Target, a DUF4829 domain-containing protein from Romboutsia (the sequence may be one domain of it): MLIFSFLATIKSEGIEKNDSSREVVNEYFNSINKKDISKINQIITDQDETNLLSSKLNYIDKITLKSLERETNNSLLKSYTKYSKKSIDNIRIYKVKYKIDYTTPKNINNTYESWIYLCRDNHSSKWLIDVFDM
Starting binder, a 77-residue helical minibinder: MSERVREAYERLLEALRRYGFAPSMLDSIVAILRSRSPEERARRRRRFDLKAGGILAEEILEELERLGAELVRAVYA

Structure prediction before any mutation:
């Protein structure tokens, strides 16, 4: 069977490059490494976990973002629009791969894959990270 | 830390690892179990499902919650 994995779907995906939501994700990982709680609080929606995040940062020596890909799965997009009560234009989902170097080193693989969910109130609002746990 | 707490903690961490989740998702399981209302619990379960990619089998979440319950009991008994 000939390959079809590179069928010219690149244009049909309409994947946004260098949009502000991608920049927010990069800023989040950078702020974790800087231990900048104030900056993190400015770019997340979840106020309930602020103190817990502070605790987690004490155990992280370094976090490295390995890949950041726009998630386009329709089922996941529908699930998050339902959860967030936001229109599709006001959500973004990224699949990320990242590595955590802990302050107490261990001899195990610390590379993880997860999803980051962002939302905004409208087209003129800033993107905020809504669902993610590192 | 007591041996019971350590064993419960390690069992939950191993289950998370087996399913490919970061160790920090342990806190999400504990948060579900410590929810103060059915609404808060439902929201936290949906958040966990999203963190797992939105297609988490109910059986997996139930296993993680069962293991988390053992940890919570060991710590707060």
């Amino acid at each position: 069977m000939l390959i079809f994995s590179f069928l010219a779907t690149i244009k049909s995906e309409g994947i946004e490059k260098n949009d502000s939501s991608r920049e927010v994700v990069n800023e989040y990982f950078n702020s974790i490494n800087k231990k900048d709680i104030s900056k993190i609080n400015q770019i997340i929606t979840d106020q309930d976990e602020t103190n817990l995040l502070s605790s987690k940062l004490n155990y992280i020596d370094k976090i490295t973002l390995k890949s950041l890909e726009r998630e386009t799965n329709n089922s996941l997009l529908k699930s998050y629009t339902k959860y967030s009560k936001k229109s599709i234009d006001n959500i973004r989902i990224y699949k990320v791969k990242y590595k955590i170097d802990y302050t107490t080193p261990k001899n195990i693989n610390n590379t993880y894959e997860s999803w980051i969910y962002l939302c905004r109130d409208n087209h003129s609002s800033k993107w905020l990270i809504d669902v993610f746990d590192m | 830390m007591s041996e019971r707490v350590r064993e419960a903690y390690e069992r939950l961490l191993e289950a998370l690892r087996r399913y490919g989740f970061a160790p920090s998702m342990l806190d999400s399981i504990v948060a579900i179990l410590r929810s103060r209302s059915p609404e808060e619990r439902a929201r936290r379960r949906r958040r966990f499902d999203l963190k797992a990619g939105g297609i988490l089998a109910e059986e997996i979440l139930e296993e993680l919650e069962r293991l988390g319950a053992e940890l919570v009991r060991a710590v707060y008994a």

The site on the target combines two helices, a patch of β-strand and some loop. One helix offers E49, L52, S55, K56 and Y59; the other offers L76, S79, Y80 and Y83. The strands add Y98, I100, Y102, Y112, W115, Y117 and V131, and the chain ends at D133 and M134. It is a surface rich in tyrosine, with acidic residues around its rim and one prominent lysine, K56.

The starting binder meets it with two helices and the loop before them. In helix 2, D27 forms a salt bridge with the target's K56. In helix 3, L50 lies among the target's Y80, Y83, Y117 and V131. Every structure and every binding effect below comes from computation; plausible as they may be, none has been measured. Each trial alters the baseline, meaning the best design so far, and only a predicted improvement replaces it.

Trial 1 makes one change, A22→L, in the loop just before helix 2. The binder's A22 packs against the target's Y112, and leucine offers more greasy surface at the same spot. The change is predicted to impair binding, so the baseline keeps A22. L22 still packs on Y112, but the neighboring P23 loses its own contact with that tyrosine. The likely reason is size: the bulkier side chain seems to displace its neighbor without adding a new partner.

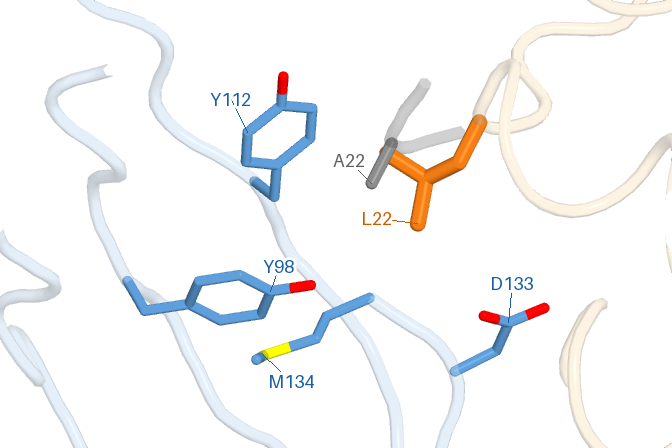
A22→L, with the old side chain in gray, the new one in orange and the target's Y98, Y112, D133 and M134 in blue. These views use one predicted model apiece and draw its polar contacts as dashes; some don't hold up in repeat predictions, and the text doesn't count them.

Trial 2 turns to the middle of helix 3 with R47→D. The binder's R47 packs on the target's Y83, hydrogen-bonds to it, and also hydrogen-bonds to the backbone of D130. Reversing the charge here is predicted to impair binding greatly, and R47 stays. D47 keeps a hydrogen bond to Y83 but loses the packing and the link to D130. A probable cause is charge, since the target's D46 and D130 are close by and would repel an aspartate.

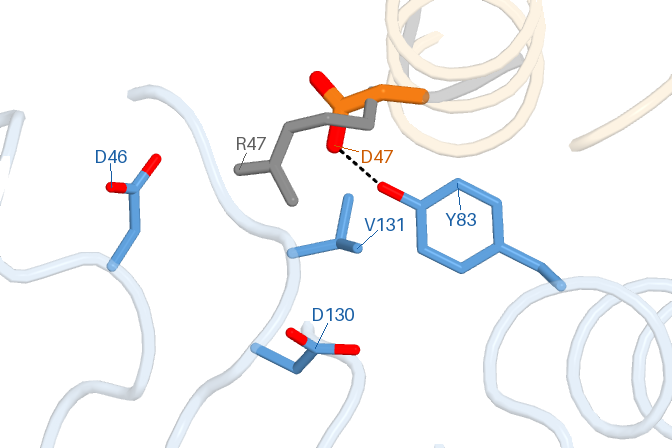
R47→D, with the target's D46, Y83, D130 and V131.

Trial 3 combines S24→W/D27→Y/G54→F. In helix 2, S24 packs on the target's K56 and hydrogen-bonds to the backbone of M134, while D27 holds its salt bridge with K56. G54, in the loop after helix 3, only grazes L76 and Y117. Together, the three aromatic changes are predicted to impair binding, and none is kept. Contact is not what they lack: W24 packs on K56, I60, I100, Y102 and M134, Y27 on L52, and F54 on L76 and S79. What disappears is polar, and losing the salt bridge to K56 may outweigh the added packing, though the trial cannot say which change does the harm.

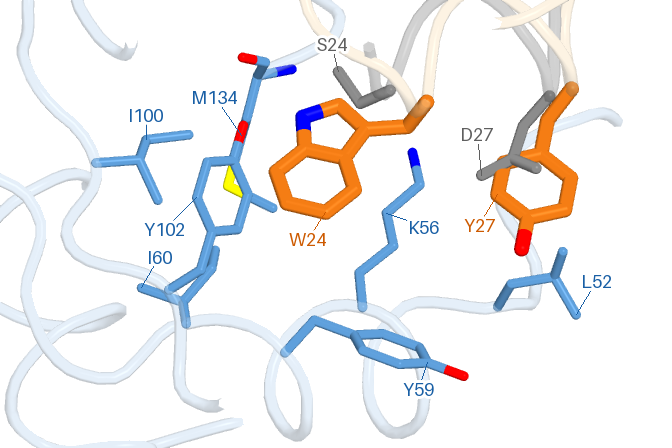
S24→W and D27→Y, with the target's L52, K56, Y59, I60, I100, Y102 and M134.

Trial 4 returns to the loop with A22→P, again starting from an alanine that packs on the target's Y112. This change is predicted to improve binding, and P22 joins the baseline. P22 packs on both Y112 and M134. There are costs, as P23 loses Y112 and S24 loses its hydrogen bond to the backbone of M134. Proline is stiffer than alanine or leucine, so it may hold the loop ready for binding, which would fit both trials at this position.

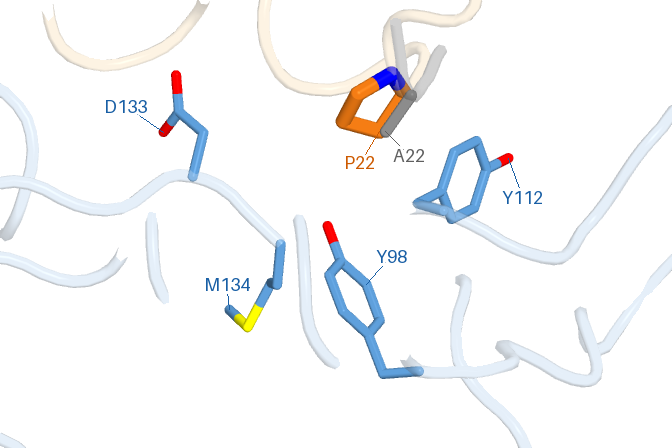
A22→P, with the target's Y98, Y112, D133 and M134.

Trial 5 tests the greasy center of helix 3 with L50→F. The binder's L50 packs on the target's Y80, Y83, Y117 and V131, and its backbone hydrogen-bonds to Y117. Binding is predicted to be greatly impaired, and L50 remains. F50 touches the same four residues, yet the backbone hydrogen bond is gone, the whole binder shifts, and P22 loses both Y112 and M134. Phenylalanine is probably too large for the space leucine fills.

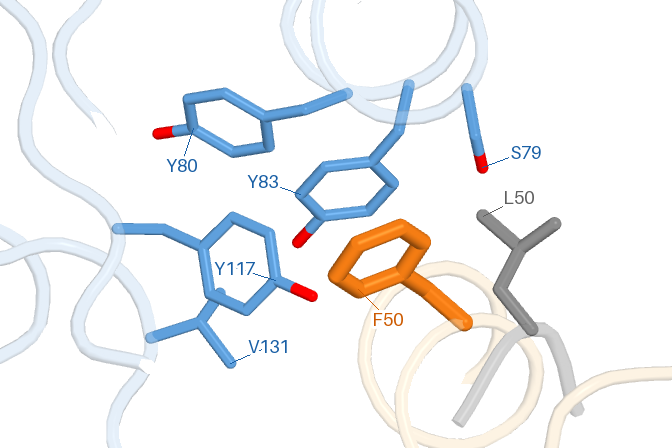
L50→F, the old binder laid onto the new pose, with the target's S79, Y80, Y83, Y117 and V131.

Trial 6 pairs E40→P/G53→I. E40, early in helix 3, sits near the target's D48, a pairing of like charges. G53, in the loop after that helix, lightly touches L76, W115 and Y117. The pair is predicted to impair binding greatly, so both original residues stay. The binder settles in a different pose, and neither new side chain keeps a steady contact with the target. Proline tends to disrupt helices, which may be the cause, but the isoleucine cannot be cleared.

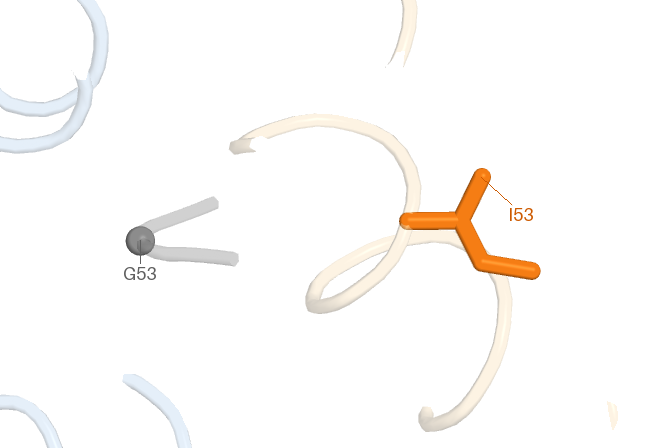
G53→I, the old binder laid onto the new pose, with no target residue close enough to be drawn.

Trial 7 tries P22→L/R44→A. In the baseline, P22 packs on the target's Y112 and M134, and R44, in helix 3, forms a salt bridge with D48. The double change is predicted to impair binding, and P22 and R44 are retained. L22 keeps Y112 but not M134, and A44 reaches nothing. Nearby, P23 loses Y102 and S24 loses K56. Leucine again appears to suit this loop less well than proline, although the lost salt bridge could share the blame.

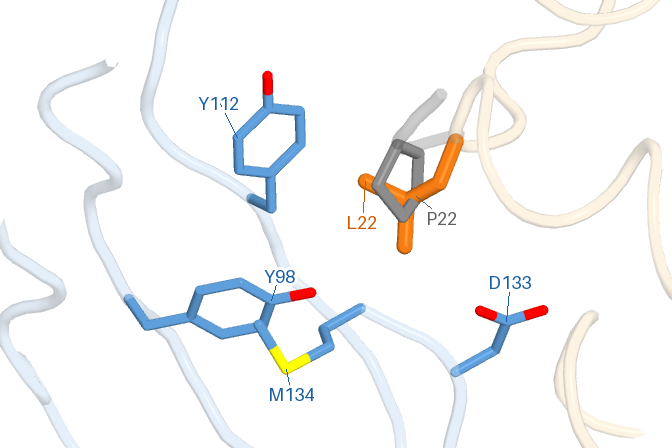
P22→L, with the target's Y98, Y112, D133 and M134.

Trial 8 replaces two neighboring charges in helix 3, R43→I/R44→L. Both arginines form salt bridges with the target's D48, and R43 also packs on and hydrogen-bonds to Y83. Binding is predicted to stay about the same, so the baseline does not move. I43 only brushes Y83, and L44 has no steady contact. Salt bridges at an exposed rim often add little, because water already satisfies the charges, and that may be the case here.

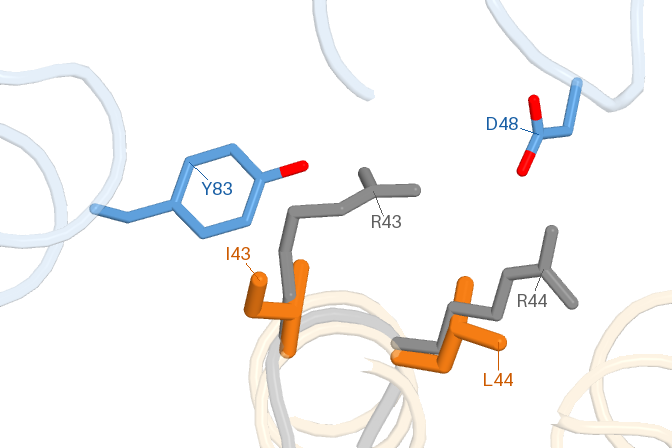
R43→I and R44→L, with the target's D48 and Y83.

Trial 9 makes the changes R46→Q/I55→K. R46, in helix 3, barely meets the target's Y83, and I55, in the following loop, has no steady contact. Together they are predicted to improve binding, and the baseline now carries Q46 and K55. Q46 packs on Y83, while K55 still holds nothing firmly and R43 loses its salt bridge with D48. An uncharged side chain may rest more easily against the tyrosine, but the two changes were not tested apart.

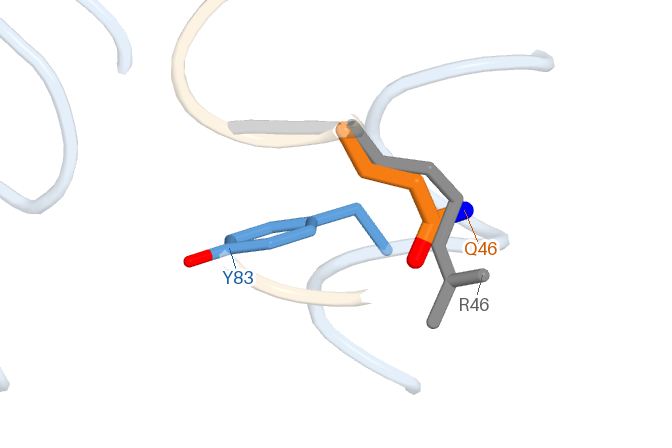
R46→Q, with the target's Y83.

Trial 10 changes R17→E, near the end of helix 1, where the arginine has no steady contact with the target. The predicted effect is close to nil, and R17 stays for now. E17 does find partners, packing on the target's I108 and hydrogen-bonding to the backbone of N109. Contacts at the edge of a site can be worth little, and these seem to be of that kind.

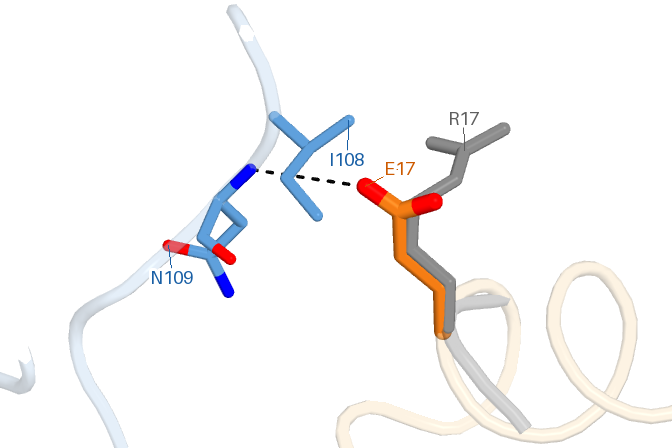
R17→E, with the target's I108 and N109.

Trial 11 revisits the center of helix 3 with L50→I, a swap between side chains of equal size but different branching. In the baseline, L50 packs on the target's S79, Y80, Y83 and Y117, with its backbone hydrogen-bonded to Y117. Even this small change is predicted to impair binding greatly, and L50 stays. I50 packs on Y80, Y83, Y117 and V131 and keeps the backbone hydrogen bond, so the contacts do not explain the size of the loss. Side-chain shape is a possible reason, and no more than that.

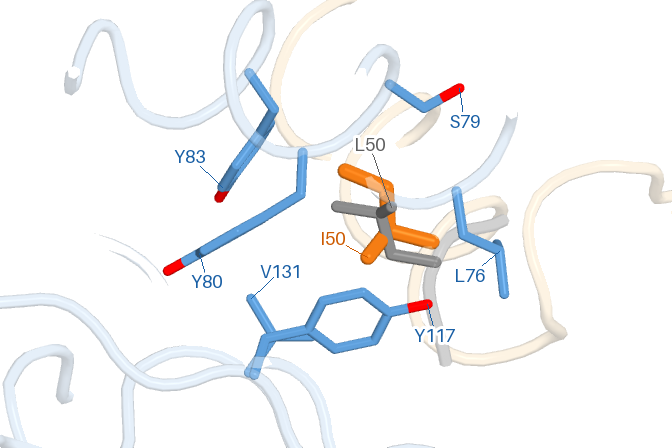
L50→I, with the target's L76, S79, Y80, Y83, Y117 and V131.

Trial 12 combines F21→Q/E62→R. F21, in the loop before helix 2, just touches the target's Y112, and E62, in helix 4, touches nothing on the target. The pair is predicted to impair binding, and neither change is kept. Neither new residue makes a steady contact. The differences lie nearby: P22 loses M134, P23 exchanges Y102 for Y112, and M25 loses D133. Why this follows from the two changes is not clear from the contacts.

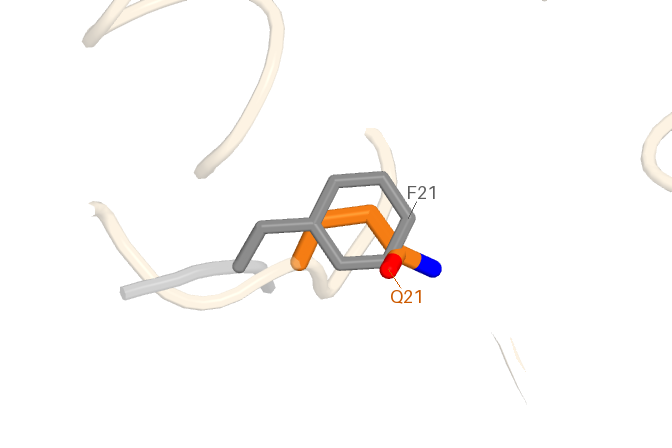
F21→Q, with no target residue close enough to be drawn.

Trial 13 brings back two earlier changes alongside a new one, R17→E/F21→Q/K51→A. R17 has no steady contact and F21 only a faint one with Y112. K51, in helix 3, forms salt bridges with the target's E49 and D133 and packs on V131 and D133. The trio is predicted to improve binding, and E17, Q21 and A51 all enter the baseline. A51 packs on D133 and gains a backbone-to-backbone hydrogen bond with W115. Elsewhere, the binder's Y9 hydrogen-bonds to K106, P22 reaches I100 and P23 reaches K106. The smaller side chain at 51 may let the backbone come closer, but the gain belongs to the three changes jointly.

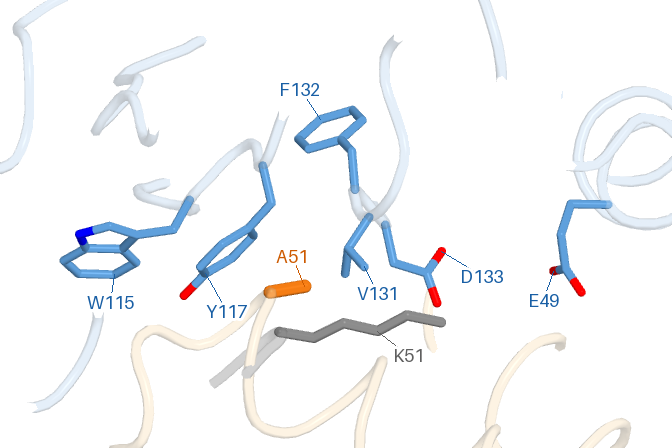
K51→A, with the target's E49, W115, Y117, V131, F132 and D133.

Trial 14 tests S28→Y/R44→H. S28, in helix 2, hydrogen-bonds to the target's K56 and D133, and R44 now forms a salt bridge with E49. These changes are predicted to impair binding greatly, and both are dropped. Y28 packs on D133 without either hydrogen bond, and H44 has no steady partner. P22 loses I100 and M134, and Y9 loses K106. Tyrosine is much larger than serine and may push helix 2 off its footing, though H44 was changed at the same time.

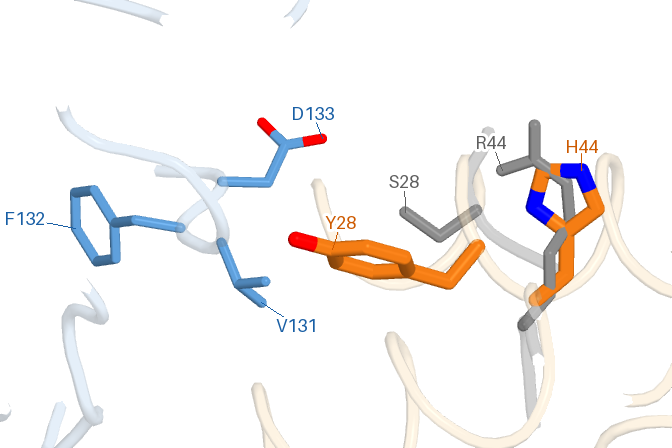
S28→Y and R44→H, the old binder laid onto the new pose, with the target's V131, F132 and D133.

Trial 15 makes a single change in helix 2, A31→L, where the alanine lightly touches the target's L52. Pairing leucine with leucine sounds attractive, but the change is predicted to impair binding greatly, and A31 stays. L31 makes no steady contact with the target, while Y9 loses K106, P22 loses I100 and P23 loses K106. The added bulk probably does not fit where a small residue sat.

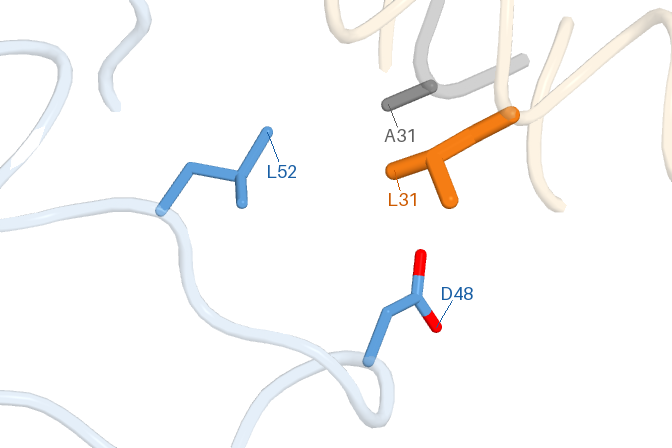
A31→L, with the target's D48 and L52.

Trial 16 alters Q21→I/S24→D. Q21 barely touches the target's Y112. S24 is now busy: it packs on K56, Y59 and Y102, hydrogen-bonds to Y102 through both side chain and backbone, and reaches the backbone of M134 with its side chain. The pair is predicted to impair binding greatly, and the baseline keeps Q21 and S24. D24 retains a side-chain hydrogen bond to Y102 and gains a backbone one to K56, but loses the link to M134 and the packing on K56 and Y59. Losing so much of serine's network is a likely cause, with I21 as a possible contributor.

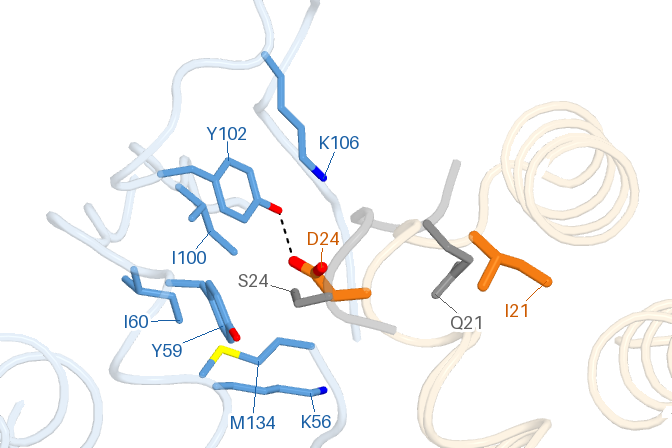
S24→D and Q21→I, with the target's K56, Y59, I60, I100, Y102, K106 and M134.

Trial 17 changes D27→K/R47→H. D27 packs on the target's K56 and Y59 and hydrogen-bonds to Y59. R47 packs on E49, Y83 and V131, with hydrogen bonds to Y83 and the backbone of D130. Binding is predicted to be greatly impaired, and both residues stay. K27 has only a hydrogen bond to S55, and H47 packs on Y83 and V131 but loses its hydrogen bonds. Placing a lysine near the target's K56 invites repulsion, which may explain part of the loss.

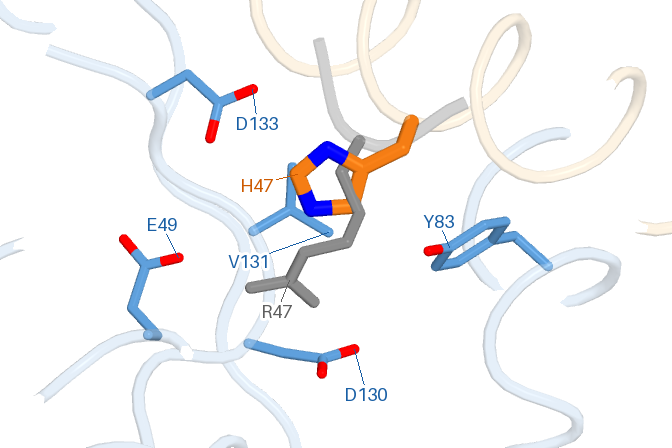
R47→H, with the target's E49, Y83, D130, V131 and D133.

The best design is therefore the baseline left by trial 13, carrying A22→P, R46→Q, I55→K, R17→E, F21→Q and K51→A. Its binding is predicted to be far better than that of the starting binder.

Final binder: MSERVREAYERLLEALERYGQPPSMLDSIVAILRSRSPEERARRRQRFDLAAGGKLAEEILEELERLGAELVRAVYA

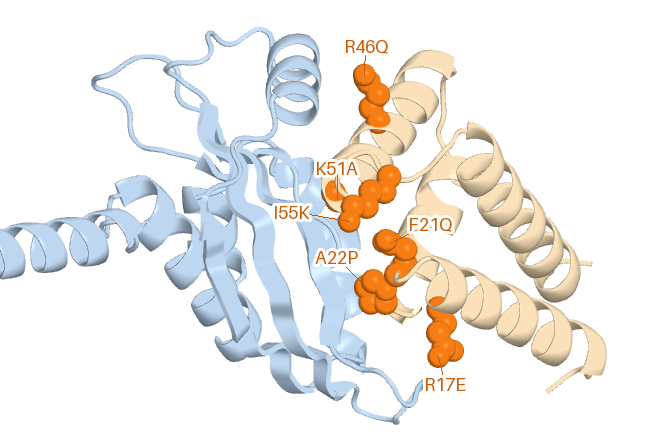
The whole final complex, target in pale blue and binder in pale orange, with the side chains that differ from the start as orange spheres.

What does this target want from a binder? The predictions favor a leucine at position 50, set among the target's Y83, Y117 and V131; phenylalanine and isoleucine each fail there alone. They favor an arginine at 47, which packs on Y83 and hydrogen-bonds to it and to the backbone of D130. Aspartate there is clearly poor, and histidine does badly in company with another change. In the loop, proline at 22 is preferred over alanine, and leucine is a poor choice. Position 31 should stay small.

Helix 2 seems to want compact, polar residues facing K56, Y59, Y102 and the end of the target chain: serine at 24 and 28, aspartate at 27. Large aromatics or altered charges at these positions appear only in losing combinations, so the advice is sound as a starting point but not proven residue by residue.

Other positions leave more room. Exchanging the arginines at 43 and 44 for greasy residues costs almost nothing in the predictions, and glutamate at 17 is neutral by itself. Glutamine at 46, lysine at 55 and alanine at 51 came in with winning groups, so their separate worth is unknown. In the final model, K55 does form a salt bridge with the target's E113 and packs on W115. Glutamine at 21 appears in both a losing and a winning group, so it depends on its company or matters little.

Things to avoid are extra bulk in helix 2, negative charge at position 47, and the pairing of proline at 40 with isoleucine at 53. The broader lesson is that more contact is not always better: several changes that gain or keep packing are still predicted to bind worse, often where a hydrogen bond or salt bridge is lost.